The target was the phosphocarrier protein HPr, a small component of the bacterial sugar phosphotransferase system. The site on HPr comprised mainly a helix and the loop following it, flanked by neighboring strands, loops and helices. The binder was a 125-residue nanobody, numbered here sequentially along its chain rather than by an antibody convention. All structures and reported effects came from computational prediction, not from measurement.

HPr sequence: MVEKNITIANPSGLHTRPAKRIVDVARAFASEITFIKEGRDGSAKNLLKLMKLGITLGNTITVRCEGEDESAALESISAALASLSE

Starting nanobody sequence: QVQLVESGGGSVQAGGSLRLSCVASGDISRFYSVGWFRQAPGKEREGVAALNIGIGTAYYADSVKGRFTVSLDNAKNTVYLQMNSLKPEDTALYYCAAFEYSEDDDDYKLRKTYWGQGTQVTVSA

Predicted structure:
């Protein structure tokens, strides 16, 4: 299991379009990928659960990955979050 | 039943290139994703690349980004891993794996993983 704290820097946070992009990245990996915000969590592979976390600009979340590709998953999700522009 | 067979491993000097192949006995386009993994002596197995088959997007571990490229040939039912600028640290047994997800679960939980037997890559200084 690996995890990392990430501060959301894109203006819209994880609204529908940014969230869908994150879901598409997450679904390429075998690992479980969980976003954690203030004691609530949701699978990064499920759009509705991810959006229900209410992640907005300036929020710090924990990204947790567990599985055979957990390090690659965490790296790719981190890069995808950093590349969000809207 | 799905069987995956890797090939293309071998010995190469640092800076060299190799192309690994993963041939599926079933229709590989039926899987949601295919991944490449490696296990070096004394280390845990790690993912190096993943391919989302449906949308055609590939993802890479930072340690191989820019050097490795994954691709799919549907006609040959084969996934490739092109490995360029190889380093001694890339020495490992390389596996491909195909992932079957439950479509009955909104969380896309992993139902089954199909593994190949592995192909050895050795990179000398």
């Amino acid at each position: 299991m690996v995890e990392k704290n990430i501060t959301i820097a894109n203006p819209s946070g994880l609204h529908t379009r940014p969230a869908k992009r994150i879901v598409d990245v997450a679904r390429a990996f075998a690992s479980e990928i969980t976003f954690i915000k203030e004691g609530r969590d949701g699978s990064a592979k499920n759009l509705l659960k991810l959006m229900k976390l209410g992640i907005t600009l300036g929020n710090t979340i924990t990204v947790r990955c567990e599985g055979e590709d957990e390090s690659a998953a965490l790296e790719s999700i981190s890069a995808a979050l950093a590349s969000l522009s809207e | 039943q799905v069987q995956l067979v890797e090939s293309g491993g071998g010995s190469v000097q640092a800076g060299g290139s190799l192309r690994l192949s993963c041939v599926a006995s079933g229709d590989i386009s039926r899987f949601y994703s295919v991944g490449w993994f490696r296990q070096a002596p004394g280390k845990e197995r790690e993912g190096v690349a993943a391919l989302n088959i449906g949308i055609g997007t590939a993802y890479y571990a930072d340690s191989v980004k820019g050097r490795f490229t994954v691709s799919l040939d549907n006609a040959k039912n084969t996934v490739y891993l092109q490995m360029n600028s190889l380093k001694p640290e890339d020495t490992a047994l390389y596996y491909c794996a195909a992932f079957e997800y439950s479509e009955d679960d909104d969380d896309y939980k992993l139902r089954k993983t199909y593994w190949g037997q592995g192909t050895q890559v050795t990179v000398s200084a």

In the starting model, CDR1 and CDR2 lay against the HPr helix and loop around Asp24 to Phe29. CDR3 reached from HPr Arg27 and Ala30 to Glu32, Ser43, Lys45, Asn46 and Lys49, while the framework met HPr Glu68, Asp69, Ala72 and Glu75. Each mutant was compared with its parent, the best design up to that point, which was initially the starting nanobody.

The CDR3 double mutant Y101L/D107L was predicted to impair binding. In the parent, Tyr101 hydrogen-bonded to the backbone of HPr Phe29, and Asp107 lay against HPr Ser43 and formed a salt bridge with HPr Lys49. Leucine can make neither polar interaction, and the mutant could not be placed reliably on the target. The share of each mutation in the loss was not resolved.

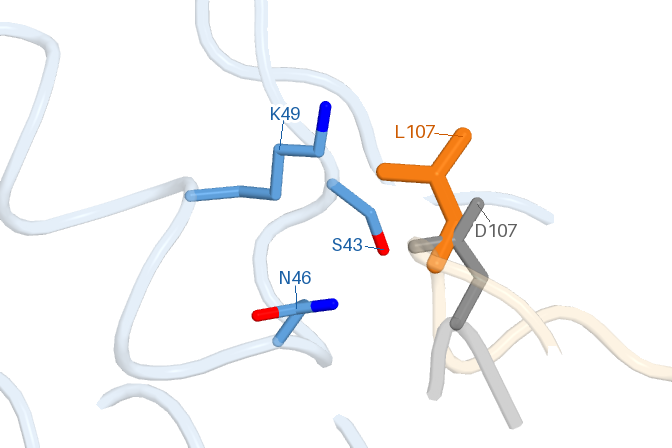
D107L near HPr Ser43, Asn46 and Lys49, with the old side chain in gray, the new one in orange and target residues in blue. Each close-up shows one of several predicted models, with close polar atoms joined by dashes; the text follows the consensus of the predictions, so the two can differ.

For S33L/Y59L, predicted binding was reduced. Ser33 in CDR1 had touched HPr Ala28, and Tyr59 in CDR2 had covered the nonpolar patch formed by HPr Val25, Ala28 and Phe29. No dependable binding mode remained. Crowding at position 33 or loss of the ring at position 59 could have been responsible.

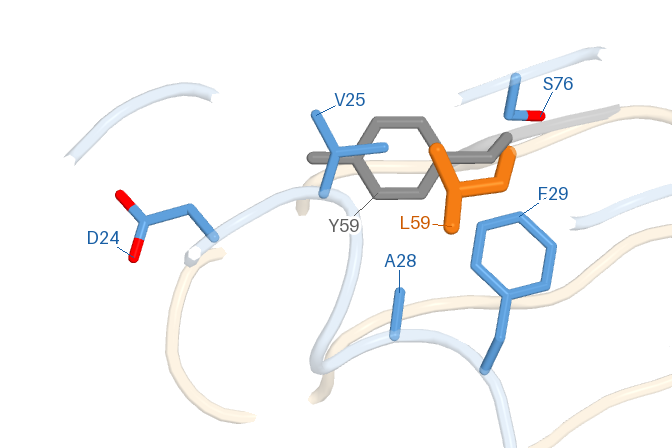
Y59L laid onto the parent's pose, with HPr Val25, Ala28 and Phe29.

Y59F was predicted to weaken binding. Phenylalanine retained the ring that had rested on HPr Val25, Ala28 and Phe29, yet the position of the nanobody became uncertain. This suggested a role for the tyrosine hydroxyl, although no hydrogen bond from it to HPr had been identified.

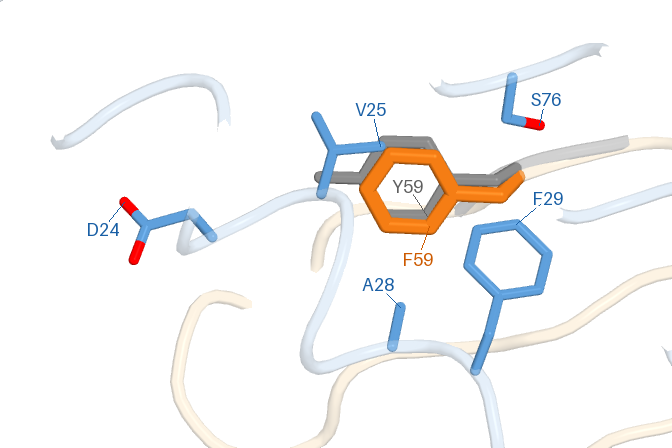
Y59F laid onto the parent's pose, with HPr Val25, Ala28 and Phe29.

With Y101W, predicted binding was weaker. The mutation removed the hydroxyl that could bond to the backbone of HPr Phe29 and introduced a larger, fused ring. No reliable complex was obtained, possibly because the indole fitted poorly beside this HPr loop.

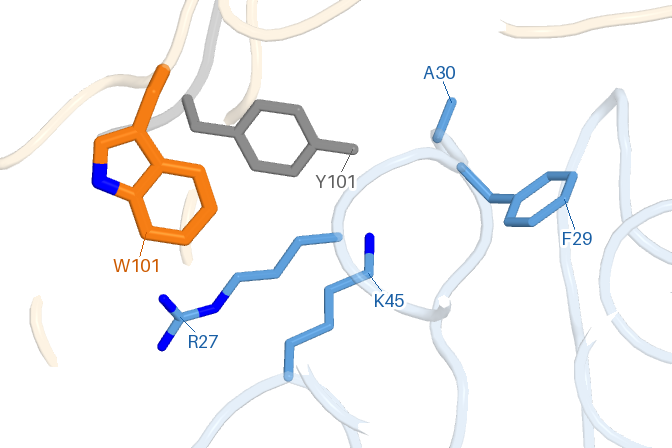
Y101W laid onto the parent's pose, with HPr Arg27, Phe29, Ala30 and Lys45.

A50D, in CDR2, was predicted to impair binding. The methyl group of Ala50 had sat against HPr Ala28 and Phe29, and the mutant lacked a well-defined orientation. A larger, charged side chain was probably ill suited to this nonpolar contact, where it would shed water without gaining a partner.

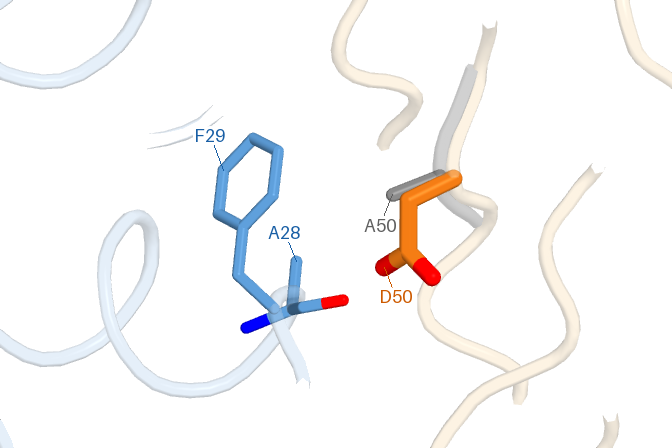
A50D laid onto the parent's pose, with HPr Ala28 and Phe29.

Y32L, in CDR1, was predicted to improve binding greatly, and this mutant became the parent. Tyr32 had leaned on HPr Arg27, whereas Leu32 only grazed it. No new contact accounted for the gain, though the smaller side chain may have let the surrounding loops settle more easily around the arginine.

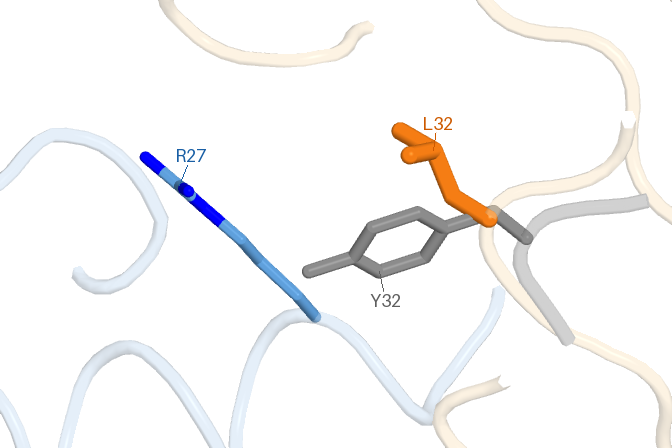
Y32L beside HPr Arg27.

On the Y32L parent, Y101S was predicted to weaken binding sharply. Serine kept a hydroxyl but was probably too short to reach the backbone of HPr Phe29 as Tyr101 had, and the model no longer settled on a binding mode. It also lacked the ring that had occupied this part of the interface.

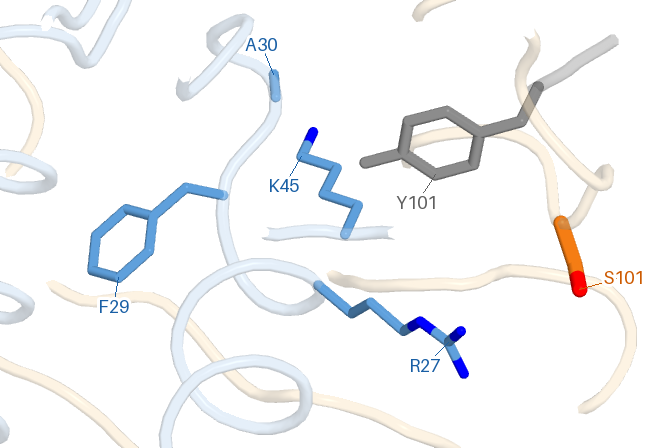
Y101S laid onto the parent's pose, with HPr Arg27, Phe29, Ala30 and Lys45.

For Y101F/L110V, predicted binding was improved, and both CDR3 mutations were carried forward. Phe101 gave up the hydrogen bond to the backbone of HPr Phe29 and only brushed HPr Arg27, Phe29 and Lys45. Val110 packed against HPr Ala30, which Leu110 had scarcely reached. Elsewhere, the hydrogen bond to HPr Asn46 passed from Asp107 to the backbone of Asp106, and Lys109 stayed against HPr Glu32 without its salt bridge. The hydrogen bond from position 101 was thus dispensable here, but this mutant alone could not assign the gain to either mutation.

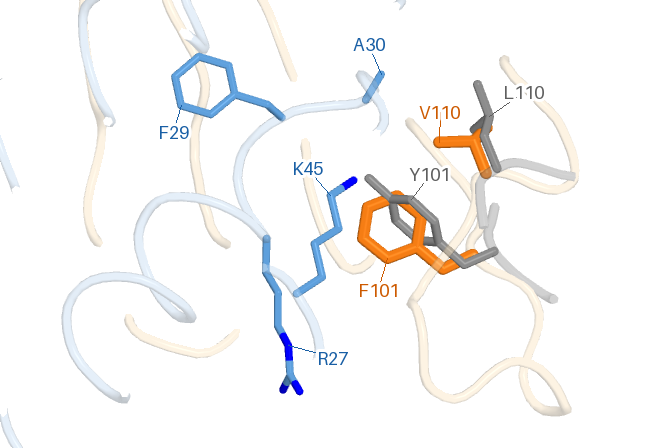
Y101F/L110V with HPr Arg27, Phe29, Ala30 and Lys45.

With A50V, predicted binding was much weaker. Valine still contacted HPr Ala28 and Phe29, but nearby Asn52 of the nanobody lost its hydrogen bond to the backbone of HPr Asp24, while Asp107 regained one to HPr Asn46. The added bulk may have pushed CDR2 off the helix. Together with A50D, this pointed to a size limit at position 50.

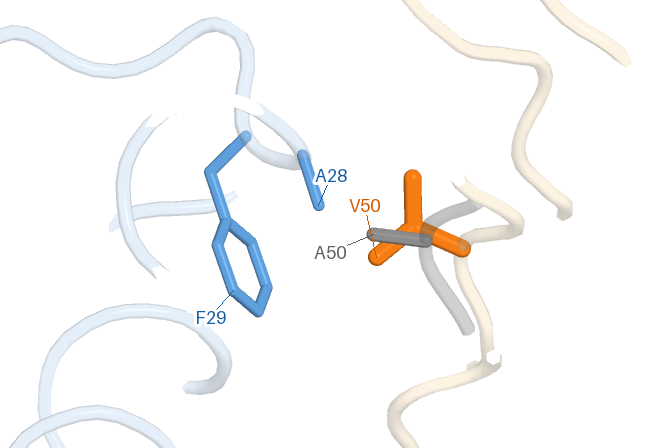
A50V with HPr Ala28 and Phe29.

Y59S was predicted to impair binding severely. Serine offered little surface to replace the ring spanning HPr Val25, Ala28 and Phe29, and the complex could not be modelled with confidence. A hydroxyl on a short side chain appeared insufficient.

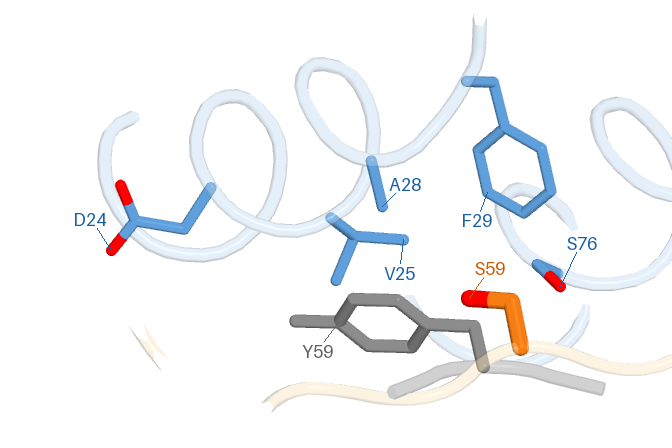
Y59S with HPr Val25, Ala28 and Phe29.

For Y59A, predicted binding was greatly reduced. Alanine was nonpolar, like the HPr patch beneath Tyr59, but a single methyl group presumably could not cover three residues. The placement of the nanobody was again unreliable.

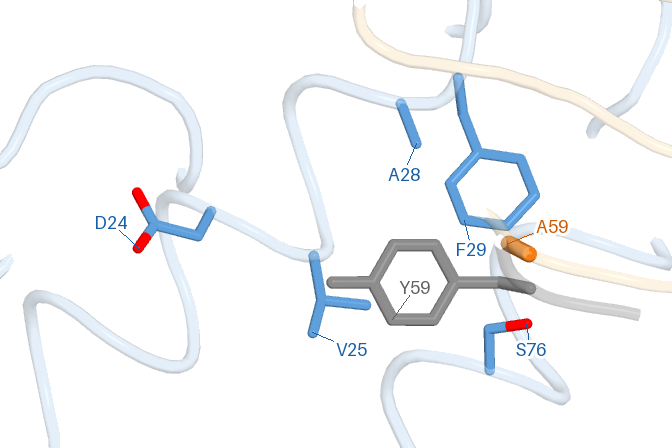
Y59A with HPr Val25, Ala28 and Phe29.

L32D was predicted to strengthen binding and was adopted into the parent. Like leucine, Asp32 made only marginal contact with HPr Arg27, and it formed no salt bridge. Instead, Asn52 and Phe101 of the nanobody now packed against that arginine. Asp107 gained a backbone hydrogen bond to HPr Ser43 and lost some packing against HPr Lys49. The benefit may have been indirect, arising from extra room around the arginine or from a longer-range attraction between the charges.

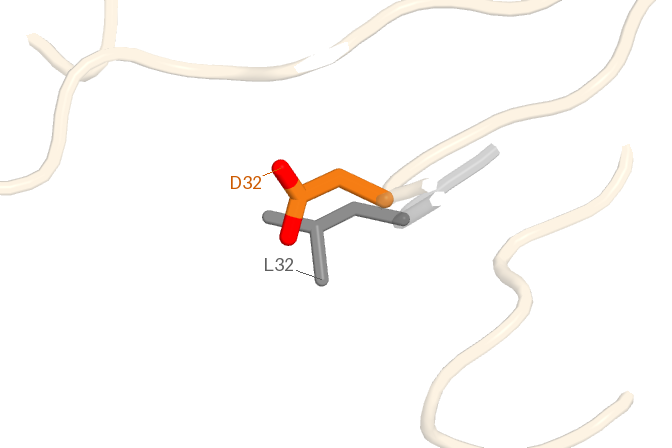
L32D, with no target residue close enough to be drawn.

With Y108D, in CDR3, predicted binding was far weaker. Tyr108 had hydrogen-bonded to HPr Arg27 and lain across HPr Arg27, Lys45 and Asn46, whereas Asp108 touched and hydrogen-bonded to HPr Ser43 instead. Asp32 gained a salt bridge with HPr Arg27, and Gly47 a backbone hydrogen bond with HPr Glu68. However, the nanobody lost hydrogen bonds from Ser33 to HPr Ala28 and from Asp106 to HPr Asn46, along with the packing of Asn52 on the arginine. Even among basic residues, a negative charge did not seem to replace the broad surface of a ring.

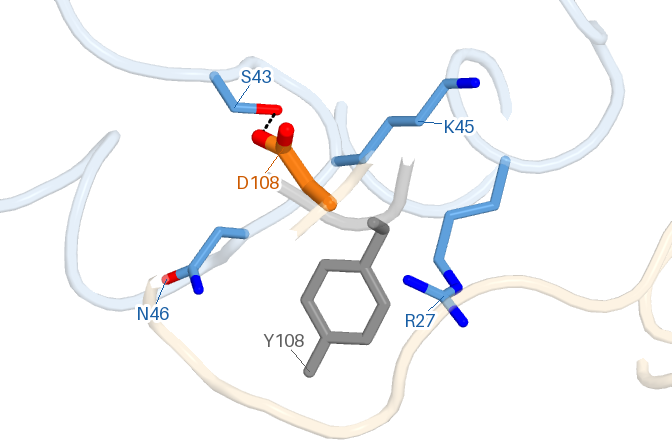
Y108D with HPr Arg27, Ser43, Lys45 and Asn46.

Y59L, now as a single mutation, was predicted to weaken binding substantially. No credible arrangement was found once leucine replaced the ring over HPr Val25, Ala28 and Phe29. Hydrophobicity alone therefore seemed inadequate, and this mutation might have sufficed to explain the earlier S33L/Y59L result.

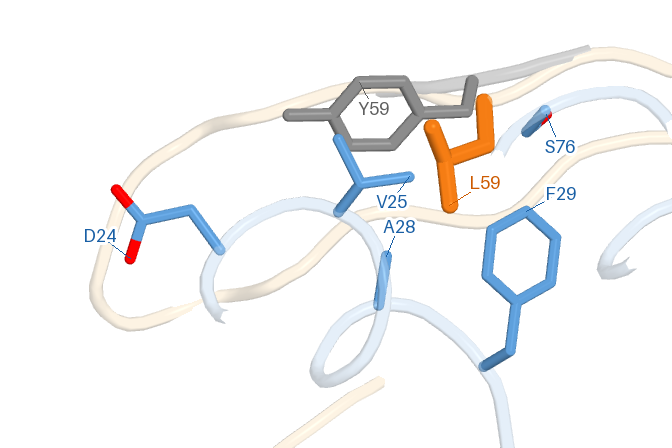
Y59L laid onto the parent's pose, with HPr Val25, Ala28 and Phe29.

For the reversion F101Y, predicted binding was reduced. Tyr101 still rested on HPr Arg27 and added hydrogen bonds to the backbone of HPr Arg27 and Phe29. Yet Ser33 lost its hydrogen bond to the backbone of HPr Ala28, and Asn52 no longer packed on the arginine. Satisfying the hydroxyl may have displaced the neighboring loops. This single change showed that phenylalanine was preferred in this parent.

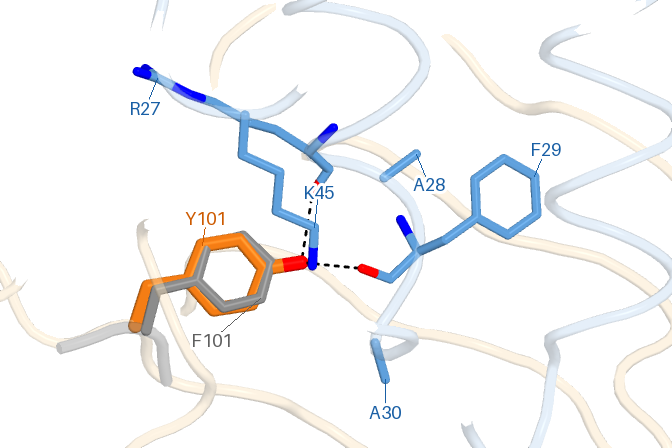
F101Y with HPr Arg27, Ala28, Phe29 and Ala30.

F101Y/V110Y was predicted to impair binding heavily. Tyr101 moved from HPr Arg27 onto HPr Lys45, hydrogen-bonding to it and to the backbone of HPr Phe29. Tyr110 kept no stable target contact, whereas valine had rested on HPr Ala30. The same Ser33 and Asn52 contacts were lost as with F101Y, although Gly47 gained a backbone hydrogen bond with HPr Glu68. The larger drop than with F101Y alone suggested that tyrosine was too bulky at position 110.

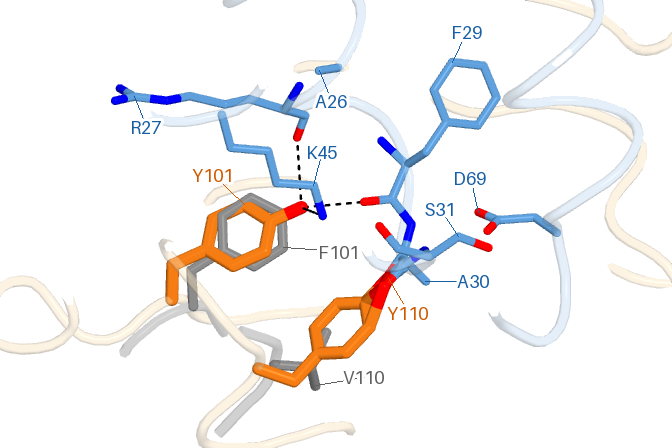
F101Y/V110Y with HPr Arg27, Phe29, Ala30 and Lys45.

With Y108F, predicted binding was essentially unchanged, and the parent was retained. Phe108 lost the hydrogen bond to HPr Arg27 but preserved the packing on HPr Arg27, Lys45 and Asn46. Set against Y108D, this implied that the ring mattered much more than its hydroxyl.

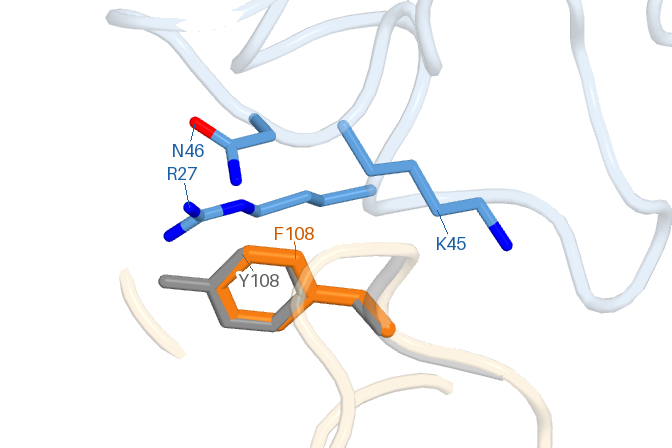
Y108F with HPr Arg27, Lys45 and Asn46.

Y59N was predicted to weaken binding drastically. The short, polar amide was a poor chemical match for HPr Val25, Ala28 and Phe29, which tyrosine had covered. As with every other replacement at position 59, the binding mode was left undetermined.

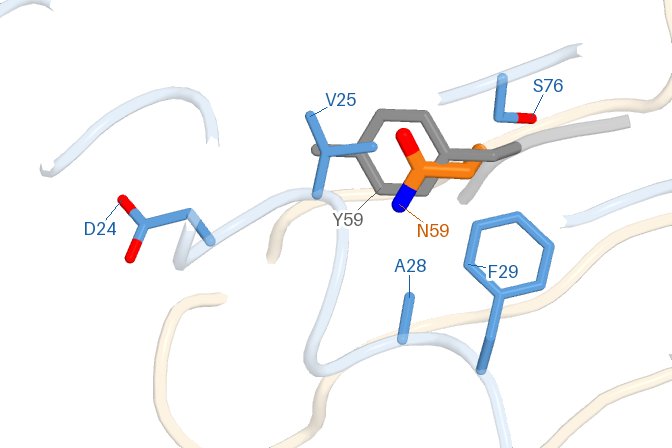
Y59N with HPr Val25, Ala28 and Phe29.

The best design overall was Y32D/Y101F/L110V. Its predicted binding was much stronger than that of the starting nanobody, and its interface was modelled with confidence.

Final nanobody sequence: QVQLVESGGGSVQAGGSLRLSCVASGDISRFDSVGWFRQAPGKEREGVAALNIGIGTAYYADSVKGRFTVSLDNAKNTVYLQMNSLKPEDTALYYCAAFEFSEDDDDYKVRKTYWGQGTQVTVSA

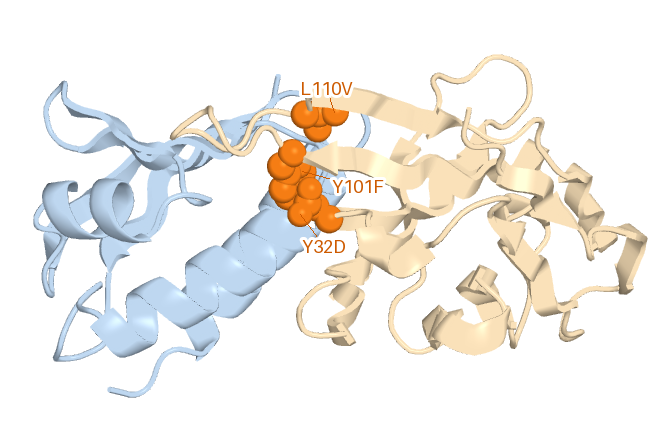
The final complex, with HPr in pale blue, the nanobody in pale orange and the side chains that differ from the start as orange spheres.

The predictions favored a binder that covered the nonpolar patch of HPr Val25, Ala28 and Phe29 with tyrosine at position 59, supported by a small alanine at position 50. Around HPr Arg27, they favored phenylalanine at 101, either tyrosine or phenylalanine at 108, and a smaller residue than tyrosine at 32, with aspartate the best of those tried. A compact valine at 110 suited HPr Ala30, although its benefit over leucine was not isolated. Further contacts, not tested individually, came from Ser33 and Asn52 on the HPr helix backbone, Asp107 on HPr Lys49, and framework Phe37, Arg45 and Trp115 on HPr Glu68. The predictions disfavored every tested replacement of Tyr59, added bulk or charge at 50, tryptophan or serine at 101, aspartate in place of the ring at 108, and tyrosine at 110. They also disfavored gaining hydrogen bonds or salt bridges at the expense of the close fit around HPr Arg27 and Ala28.